The target is a bacterial YCII-related domain-containing protein, possibly a single domain of the full chain. Its binding site is assembled from helices, strands and loops, and mixes aromatic, aliphatic and charged side chains.

Target sequence: MAKAIKVSDLYSQPPGEFYLLYNLTMIIVLDRKITPEEFENAKEVYPDYIKTVVDTEKSVMAVGGEFHIDCEEALISQGSKLENLYGGGYRVSTKEVEYIAMSNFKPVLNKITYEVMDHEIRKKIYSLTKEYLEI

Starting binder, an 80-residue miniprotein: EREREEDERDEREIEEALEKLSAKSPELKELKKVVGEDPELTQKLLGKVKRPLEELVGDRDNPAVMKVIEKFLKKLLGLD

Predicted starting complex, target first:
Amino acid sequence: MAKAIKVSDLYSQPPGEFYLLYNLTMIIVLDRKITPEEFENAKEVYPDYIKTVVDTEKSVMAVGGEFHIDCEEALISQGSKLENLYGGGYRVSTKEVEYIAMSNFKPVLNKITYEVMDHEIRKKIYSLTKEYLEI
Amino acid sequence: EREREEDERDEREIEEALEKLSAKSPELKELKKVVGEDPELTQKLLGKVKRPLEELVGDRDNPAVMKVIEKFLKKLLGLD
């Protein structure tokens, strides 16, 4: 079941000194194709770009918002494990899948590139992003 | 994929922004001093800088731009 999660519900206090959209932004966790209404909400911060984080084990994804870390935290709040999470994006105008995110840099897990390089993981990100976000 | 000339322009903008952030961020300054000495503090400080760094990127999450930041962090952390 898709679920909308307020970014402000992920944290006990705002992360960092300033976060303009903290109280306004929703993250959508998808286990099926996004609806047109949800799609417009996911484009609220960036009109041509949707930030995504995929859970490759559960085959769910969090989309939208200003920061990949918020998508990542949304999935963790729903039971995902950090080791299965990969960030990327969807470029709305070109329908292209992107495989990079600031949240991918996780030295504690020996993941030291922002771009996902593993071919099998890229294939899974591609398929989930196309299945869930292309309308 | 973004065009080569657009990537080069974005790379320069990010490099300039990183220079400004490094001059003003106490977390980045401290990170440079403690890396190699205190792994736990290094990871804590790295966590605190992720959001300011992503704010610089905005919706420019393409390989060319992200490699600039990645190279910066790897150099800072001694992972290059």

The binder meets the site with its third and fourth helices and the loop between them. All structures and outcomes here come from computer prediction, and none is a laboratory measurement. Substitutions always refer to the binder.

## Step 1: Positions 46, 54 and 58

The first variant is Leu46→Asp + Glu54→Lys + Gly58→His. Leu46 rests on target Phe105 and Pro107, and Gly58 makes a backbone hydrogen bond to target Lys51. Glu54 forms a salt bridge with that lysine, hydrogen-bonds to target His68 and lies against target Phe67 and Met102.

The variant scores far below the starting design and cannot be placed reliably. Charge on a hydrophobic patch, or a lysine facing a lysine, could be responsible.

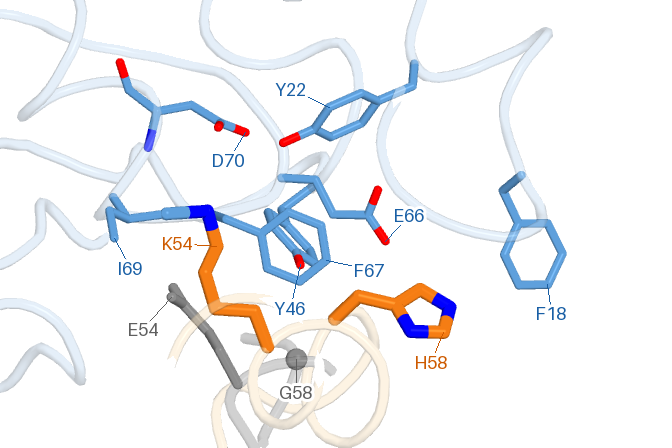
Glu54→Lys and Gly58→His near target Tyr46, Glu66 and Phe67, with old side chains gray, new ones orange and target residues blue. Only one of the repeated predictions is pictured each time, with dashes for its possible hydrogen bonds; the text goes by what most predictions agree on, which may be fewer bonds.

## Step 2: Positions 46, 54 and 61

Leu46→Lys + Glu54→Asp + Asp61→Leu revisits two of those positions and replaces an aspartate hydrogen-bonded to target Tyr49.

This too scores far below the start, with no dependable binding mode. Asp54 keeps the charge but may lack the reach, although either accompanying substitution could also explain the loss.

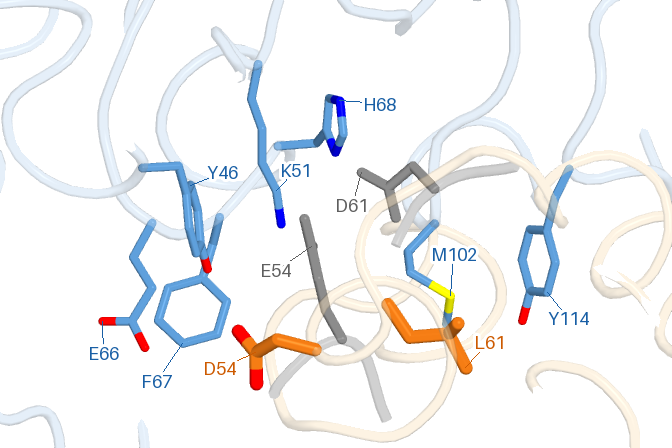
Glu54→Asp and Asp61→Leu, laid onto the earlier pose, near target Lys51, His68 and Met102.

## Step 3: Positions 23 and 45

Ala23→Lys + Leu45→Ala alters residues in helices 1 and 3 that have no lasting contact with the target.

The variant scores about level with the start and is not kept. Neither new side chain engages the target, which fits the result.

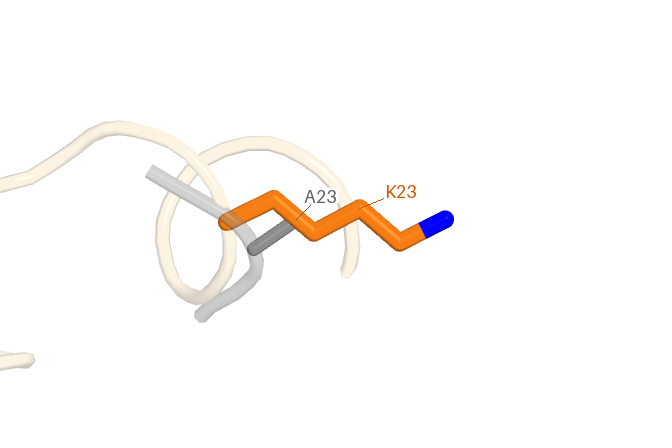
Ala23→Lys, with no target residue near enough to draw.

## Step 4: Positions 52 and 55

In Pro52→Leu + Glu55→Lys, the proline makes no regular target contact, while the glutamate sits near the like charge of target Glu66.

The pair scores above the start and becomes the best design so far. Lys55 forms a salt bridge with target Glu66 and leans on target Phe67, and binder Lys50 now reaches target Met102. Turning repulsion into attraction probably helps. Leu52 stays off the target, but removing a proline may steady helix 3.

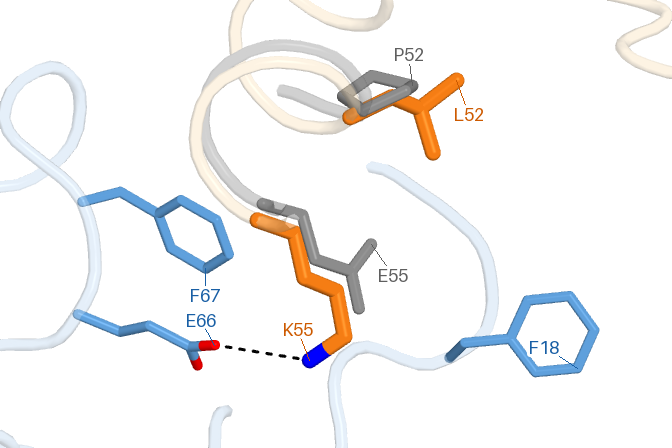
Glu55→Lys and Pro52→Leu beside target Phe18, Glu66 and Phe67.

## Step 5: Positions 54, 58 and 61

Glu54→Thr + Gly58→Phe + Asp61→Ile replaces the residues that bond to target Lys51, His68 and Tyr49.

It scores below the best design so far. Thr54 retains only target Phe67, Phe58 grazes target Tyr46, and Ile61 finds no partner. Binder Asp59 also loses target Tyr49 and Arg91. The added hydrophobic bulk apparently cannot replace the polar network.

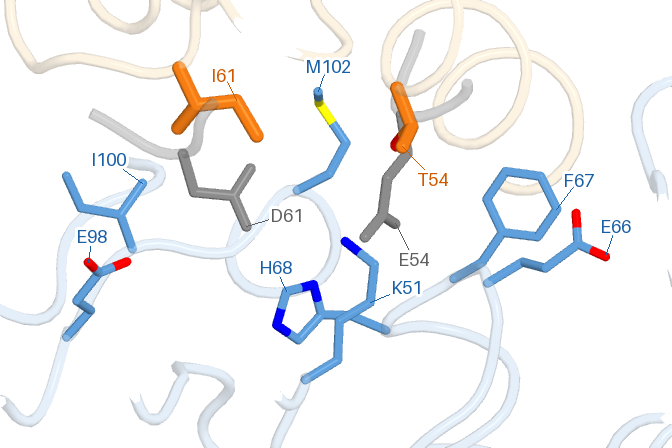
Glu54→Thr and Asp61→Ile near target Lys51, Phe67, His68 and Met102.

## Step 6: Positions 46, 59 and 70

Next comes Leu46→Phe + Asp59→Ser + Glu70→Lys. Leu46 touches target Pro107. Asp59 lies against target Tyr46 and Tyr49, with a backbone hydrogen bond to target Arg91. Glu70 meets target Thr113 and Tyr114, bonding to the tyrosine's backbone.

The result scores far below the best design so far, and its placement is uncertain. Phe46 may be too bulky, but there are no contacts to separate the causes.

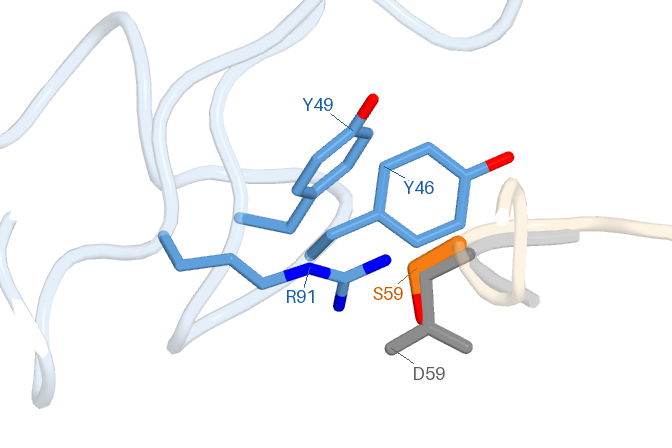
Asp59→Ser beside target Tyr46, Tyr49 and Arg91.

## Step 7: Positions 70, 74 and 77

Glu70→Lys + Lys74→Glu + Leu77→Gln changes one face of helix 4. Glu70 and Lys74 hydrogen-bond to the backbone of target Tyr114 and Ile112, respectively, and Lys74 and Leu77 both touch target Phe105.

This scores below the best design so far. None of the new residues holds the target, the binder shifts, and its Asp61 and Pro63 lose their contacts. This face probably helps set the binder's orientation.

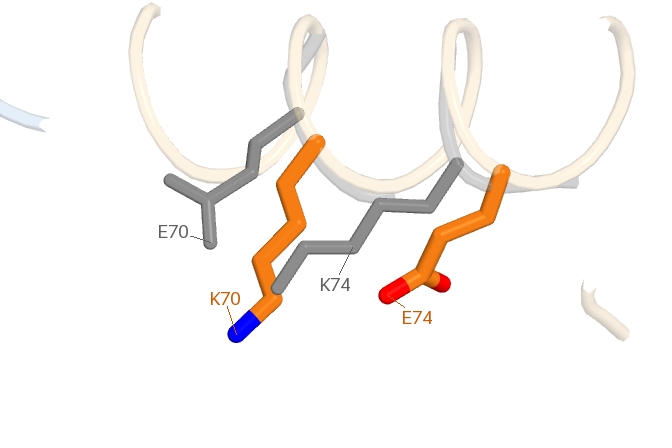
Glu70→Lys and Lys74→Glu, with the old binder laid onto the new pose and no target residue close enough to show.

## Step 8: Position 73

Leu73→Phe enlarges a side chain lying against target Phe105 and Tyr114.

On its own, the substitution scores below the best design so far. Phe73 keeps target Phe105 but loses Tyr114, and new contacts by binder Lys50 and Arg51 do not compensate. The rigid ring seems to fit this space less well than branched leucine.

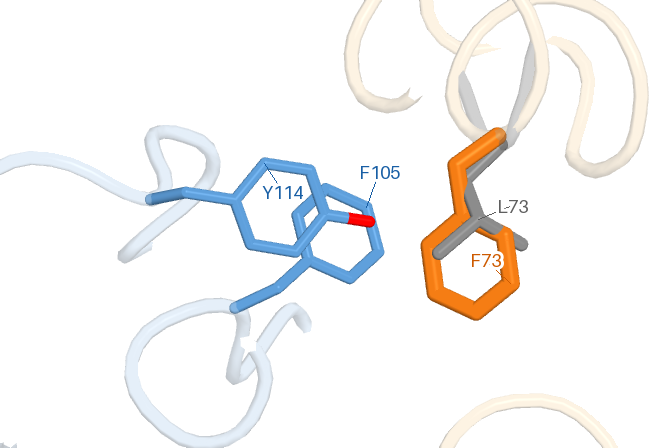
Leu73→Phe next to target Phe105 and Tyr114.

## Step 9: Position 61

Asp61→Glu adds a methylene group to the loop residue that touches and hydrogen-bonds to target Tyr49.

It scores above the best design so far and is carried forward. Glu61 keeps that hydrogen bond, adds others to target His68 and the Met102 backbone, and forms a salt bridge with target Lys51. Since the charge is unchanged, longer reach is the likely benefit.

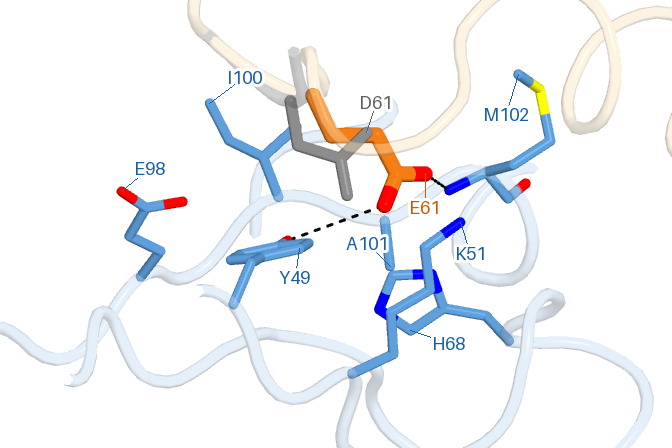
Asp61→Glu among target Tyr49, Lys51, His68 and Met102.

## Step 10: Positions 54, 61 and 62

Glu54→Lys + Glu61→Asp + Asn62→Pro alters both glutamates paired with target Lys51, along with an asparagine that brushes target Ile100.

The variant scores far below the best design so far, and no trustworthy complex emerges. Reversing one charge and shortening the other side chain probably disrupts the network around target Lys51, and proline may constrain the loop.

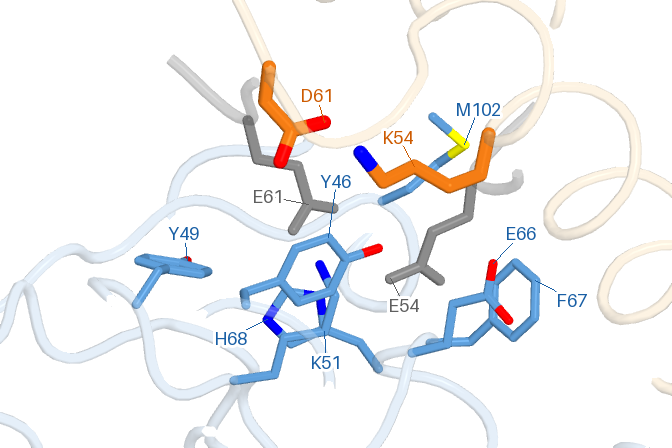
Glu54→Lys and Glu61→Asp near target Tyr49, Lys51 and His68.

## Step 11: Positions 23, 59 and 61

Ala23→Lys + Asp59→Ser + Glu61→Asp changes an alanine away from the interface, the aspartate beside target Tyr46, Tyr49 and Arg91, and the glutamate reaching target Lys51, His68 and Met102.

The combination scores below the best design so far. Lys23 stays clear and Ser59 preserves the aspartate's contacts, but Asp61 holds only target Tyr49. This mirrors step 9 and points to the shorter acid as the likely cause.

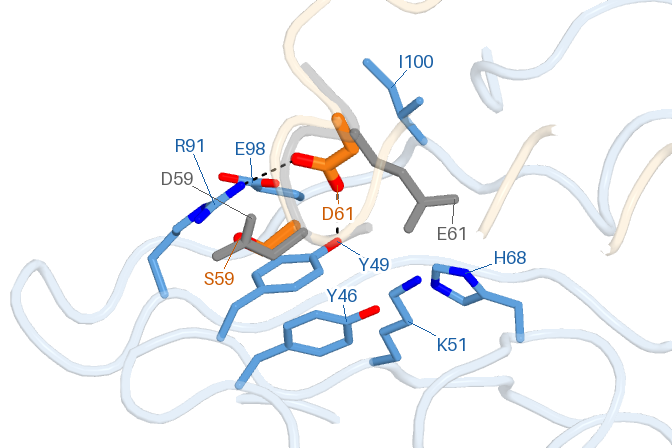
Glu61→Asp and Asp59→Ser near target Tyr46, Tyr49, Lys51 and Arg91.

## Step 12: Positions 54, 55 and 70

Glu54→Leu + Lys55→Ala + Glu70→Gly replaces side chains that bond to target Lys51 and His68, Glu66, and Tyr114, respectively.

It scores far below the best design so far, leaving the binder without a well-defined position. The replacements cannot form salt bridges, and glycine may also loosen helix 4.

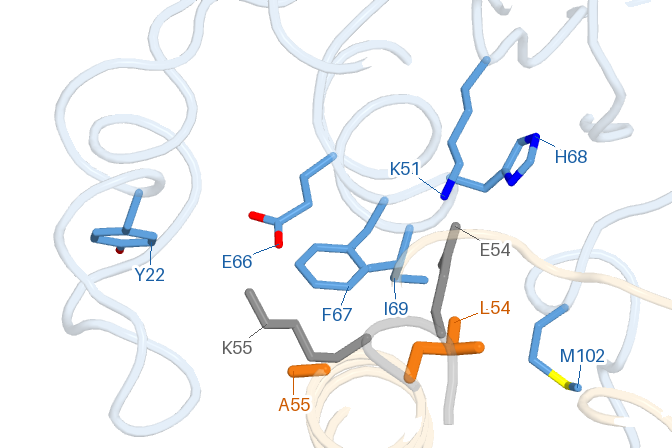
Glu54→Leu and Lys55→Ala near target Lys51, Glu66, Phe67 and His68.

## Step 13: Positions 54, 55 and 79

In Glu54→Tyr + Lys55→Glu + Leu79→Met, the first two residues pair with target Lys51 and Glu66, and the leucine lies on target Pro107 and Ile112.

This variant also scores far below the best design so far, with an unreliable predicted complex. The starting design docks with Glu55, so that reversal is unlikely to be the whole cause. Losing Glu54 is a plausible contributor.

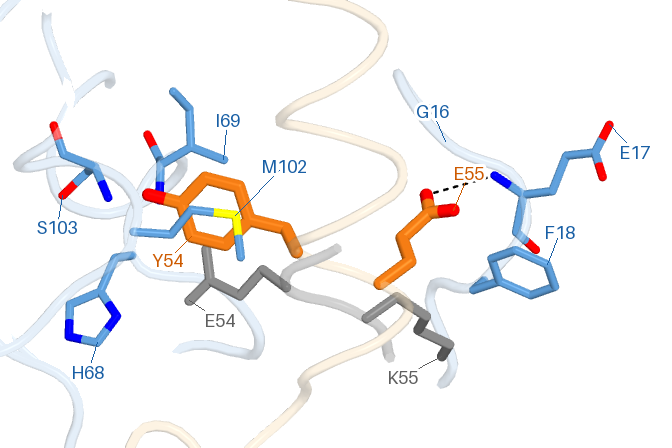
Glu54→Tyr and Lys55→Glu near target Phe18, His68 and Met102.

## Step 14: Positions 53 and 54

Leu53→Met + Glu54→Lys changes neighbors that both touch target Met102, the glutamate also bonding to target Lys51 and His68.

The pair scores far below the best design so far and yields no credible arrangement. Leucine to methionine is conservative, so suspicion falls on the positive charge introduced near target Lys51.

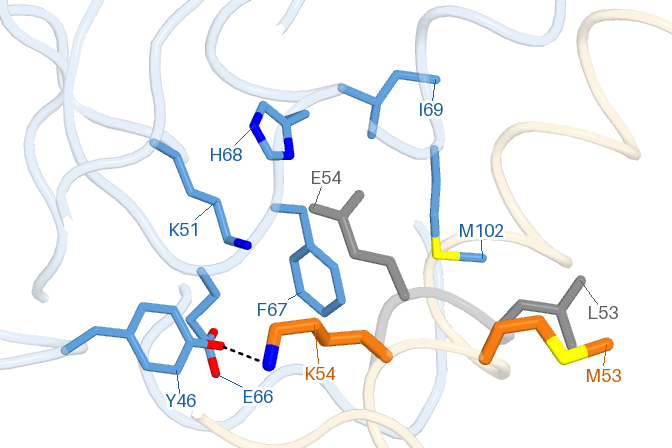
Glu54→Lys and Leu53→Met near target Lys51, His68 and Met102.

## Step 15: Positions 51 and 70

Arg51→Ala + Glu70→Ala trims two long side chains. Arg51 forms a salt bridge with target Asp70, hydrogen-bonds to target Tyr11 and touches target Phe67. Binder Glu70 contacts target Thr113 and Tyr114.

The trimmed design scores below the best design so far. Ala51 meets target Phe18 and Tyr19 instead, while Ala70 retains only Tyr114. Binder Glu61 also loses its pairing with target Lys51. The missing salt bridges probably outweigh the new packing.

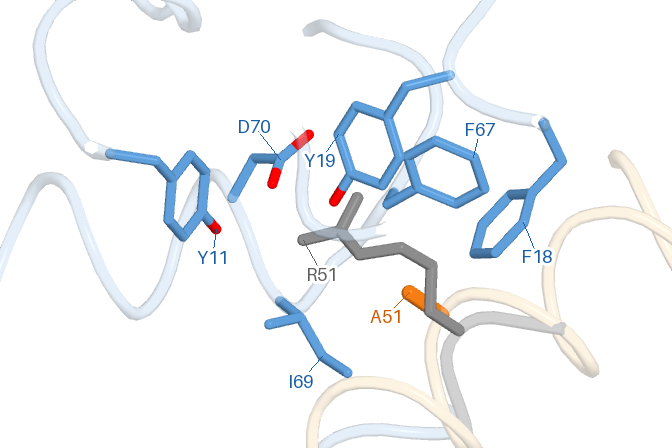
Arg51→Ala near target Tyr11, Phe18, Tyr19, Phe67 and Asp70.

## Step 16: Positions 53, 55 and 61

Leu53→Glu + Lys55→Arg + Glu61→Pro affects the leucine on target Met102, the lysine paired with target Glu66, and the glutamate bonded to target Tyr49, Lys51, His68 and Met102.

The variant scores about the same as the best design so far and is not adopted. Glu53 still touches Met102 and hydrogen-bonds to target Tyr114. Arg55 keeps the salt bridge and bonds to the target Phe18 backbone, while Pro61 nestles against target Tyr49 and Ile100. These gains may offset Glu61's lost bonds.

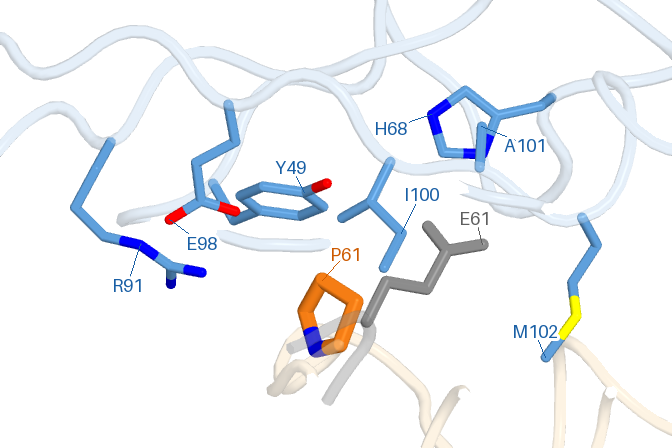
Glu61→Pro near target Tyr49, His68 and Ile100.

## Step 17: Positions 59, 61 and 69

Asp59→Gly + Glu61→Pro + Ile69→Ala changes the loop acids around target Tyr49 and an isoleucine resting on target Met102 and Tyr114.

It scores on a par with the best design so far, which stays in place. Gly59 and Ala69 make only faint contact, while Pro61 again sits against target Tyr49 and Ile100. Proline may be a workable alternative through packing and loop rigidity, though the contacts do not fully explain the tolerance.

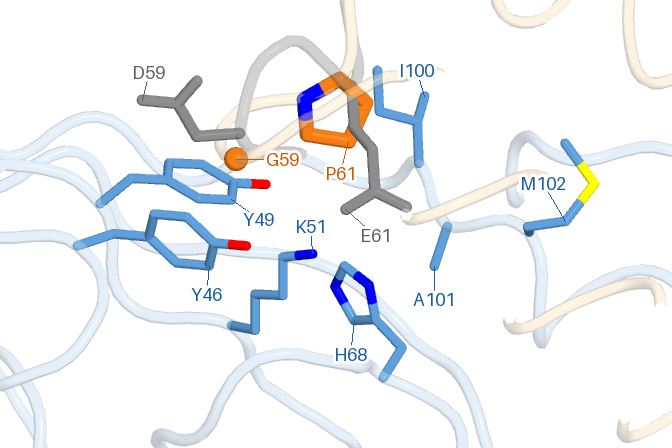
Glu61→Pro and Asp59→Gly near target Tyr46, Tyr49, Lys51 and Ile100.

## Step 18: Positions 28, 50 and 77

In Leu28→Val + Lys50→Ile + Leu77→Met, Leu28 has no regular target partner. Lys50 touches target Met102 and hydrogen-bonds to the backbone of target Phe105, the residue on which Leu77 rests.

The variant scores far above the best design so far and replaces it. Ile50 lies against target Met102 and Ser103, Met77 spans target Phe105 and Pro107, and Val28 stays off the interface. Binder Arg51 and Glu54 gain target Ile69, and binder Val57 reaches Met102, although some polar contacts disappear. Better hydrophobic fit is the likely reason, but no substitution can be credited alone.

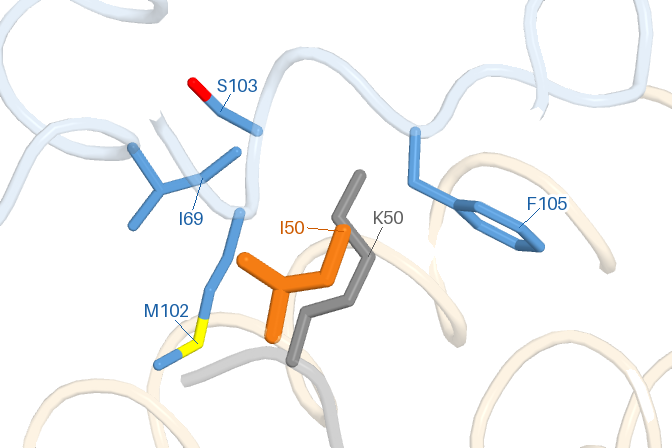
Lys50→Ile among target Ile69, Met102, Ser103 and Phe105.

## Step 19: Positions 1, 19 and 47

Glu1→Ser + Glu19→Lys + Gly47→Lys replaces two glutamates away from the interface and a glycine that just skims target Ile69.

This scores above the best design so far and is kept. Lys47 forms a salt bridge with target Glu73, while Ser1 and Lys19 remain unengaged. The new ion pair is the clearest explanation, though a steadier helix or less negative overall charge may contribute.

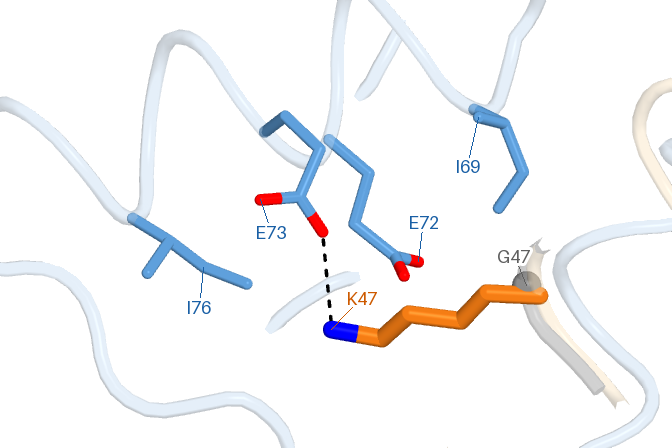
Gly47→Lys near target Ile69, Glu72, Glu73 and Ile76.

## The resulting design

The best design overall combines the substitutions from steps 4, 9, 18 and 19. It scores far above the start, and its interface is predicted with confidence.

Final binder: SREREEDERDEREIEEALKKLSAKSPEVKELKKVVGEDPELTQKLLKKVIRLLEKLVGDRENPAVMKVIEKFLKKLMGLD

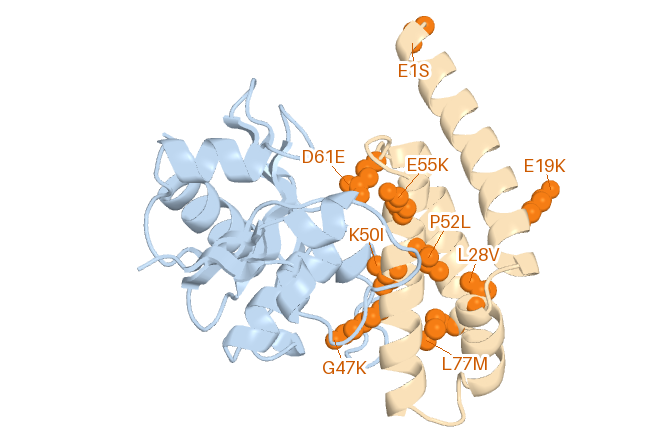
The final complex, with the target pale blue, the binder pale orange and side chains that differ from the start as orange spheres.

## What the target wants

The predictions favor long acidic side chains facing target Lys51 and His68. Binder Glu54 appears central: every variant replacing it scores lower, although each also carries other substitutions. At binder position 61, glutamate outperforms aspartate, and proline is tolerated in the combinations tried. Nearby, the predictions favor positive residues, with binder Lys47, Arg51 and Lys55 facing target Glu73, Asp70 and Glu66, respectively.

The target surface formed by Met102, Phe105, Pro107 and Tyr114 is best matched by aliphatic side chains, including binder Leu46, Ile50, Val57, Met66, Leu73 and Met77. Binder Glu70 and Lys74 complete the interface along target Ile112 to Tyr114.

The predictions argue against replacing binder Glu54, shortening Glu61 to aspartate or putting phenylalanine at position 73. With less certainty, because the substitutions come in groups, they also disfavor charge or bulk at binder position 46, an acid at 55, trimming Arg51, and reversing the charges at 70 and 74 while making 77 polar.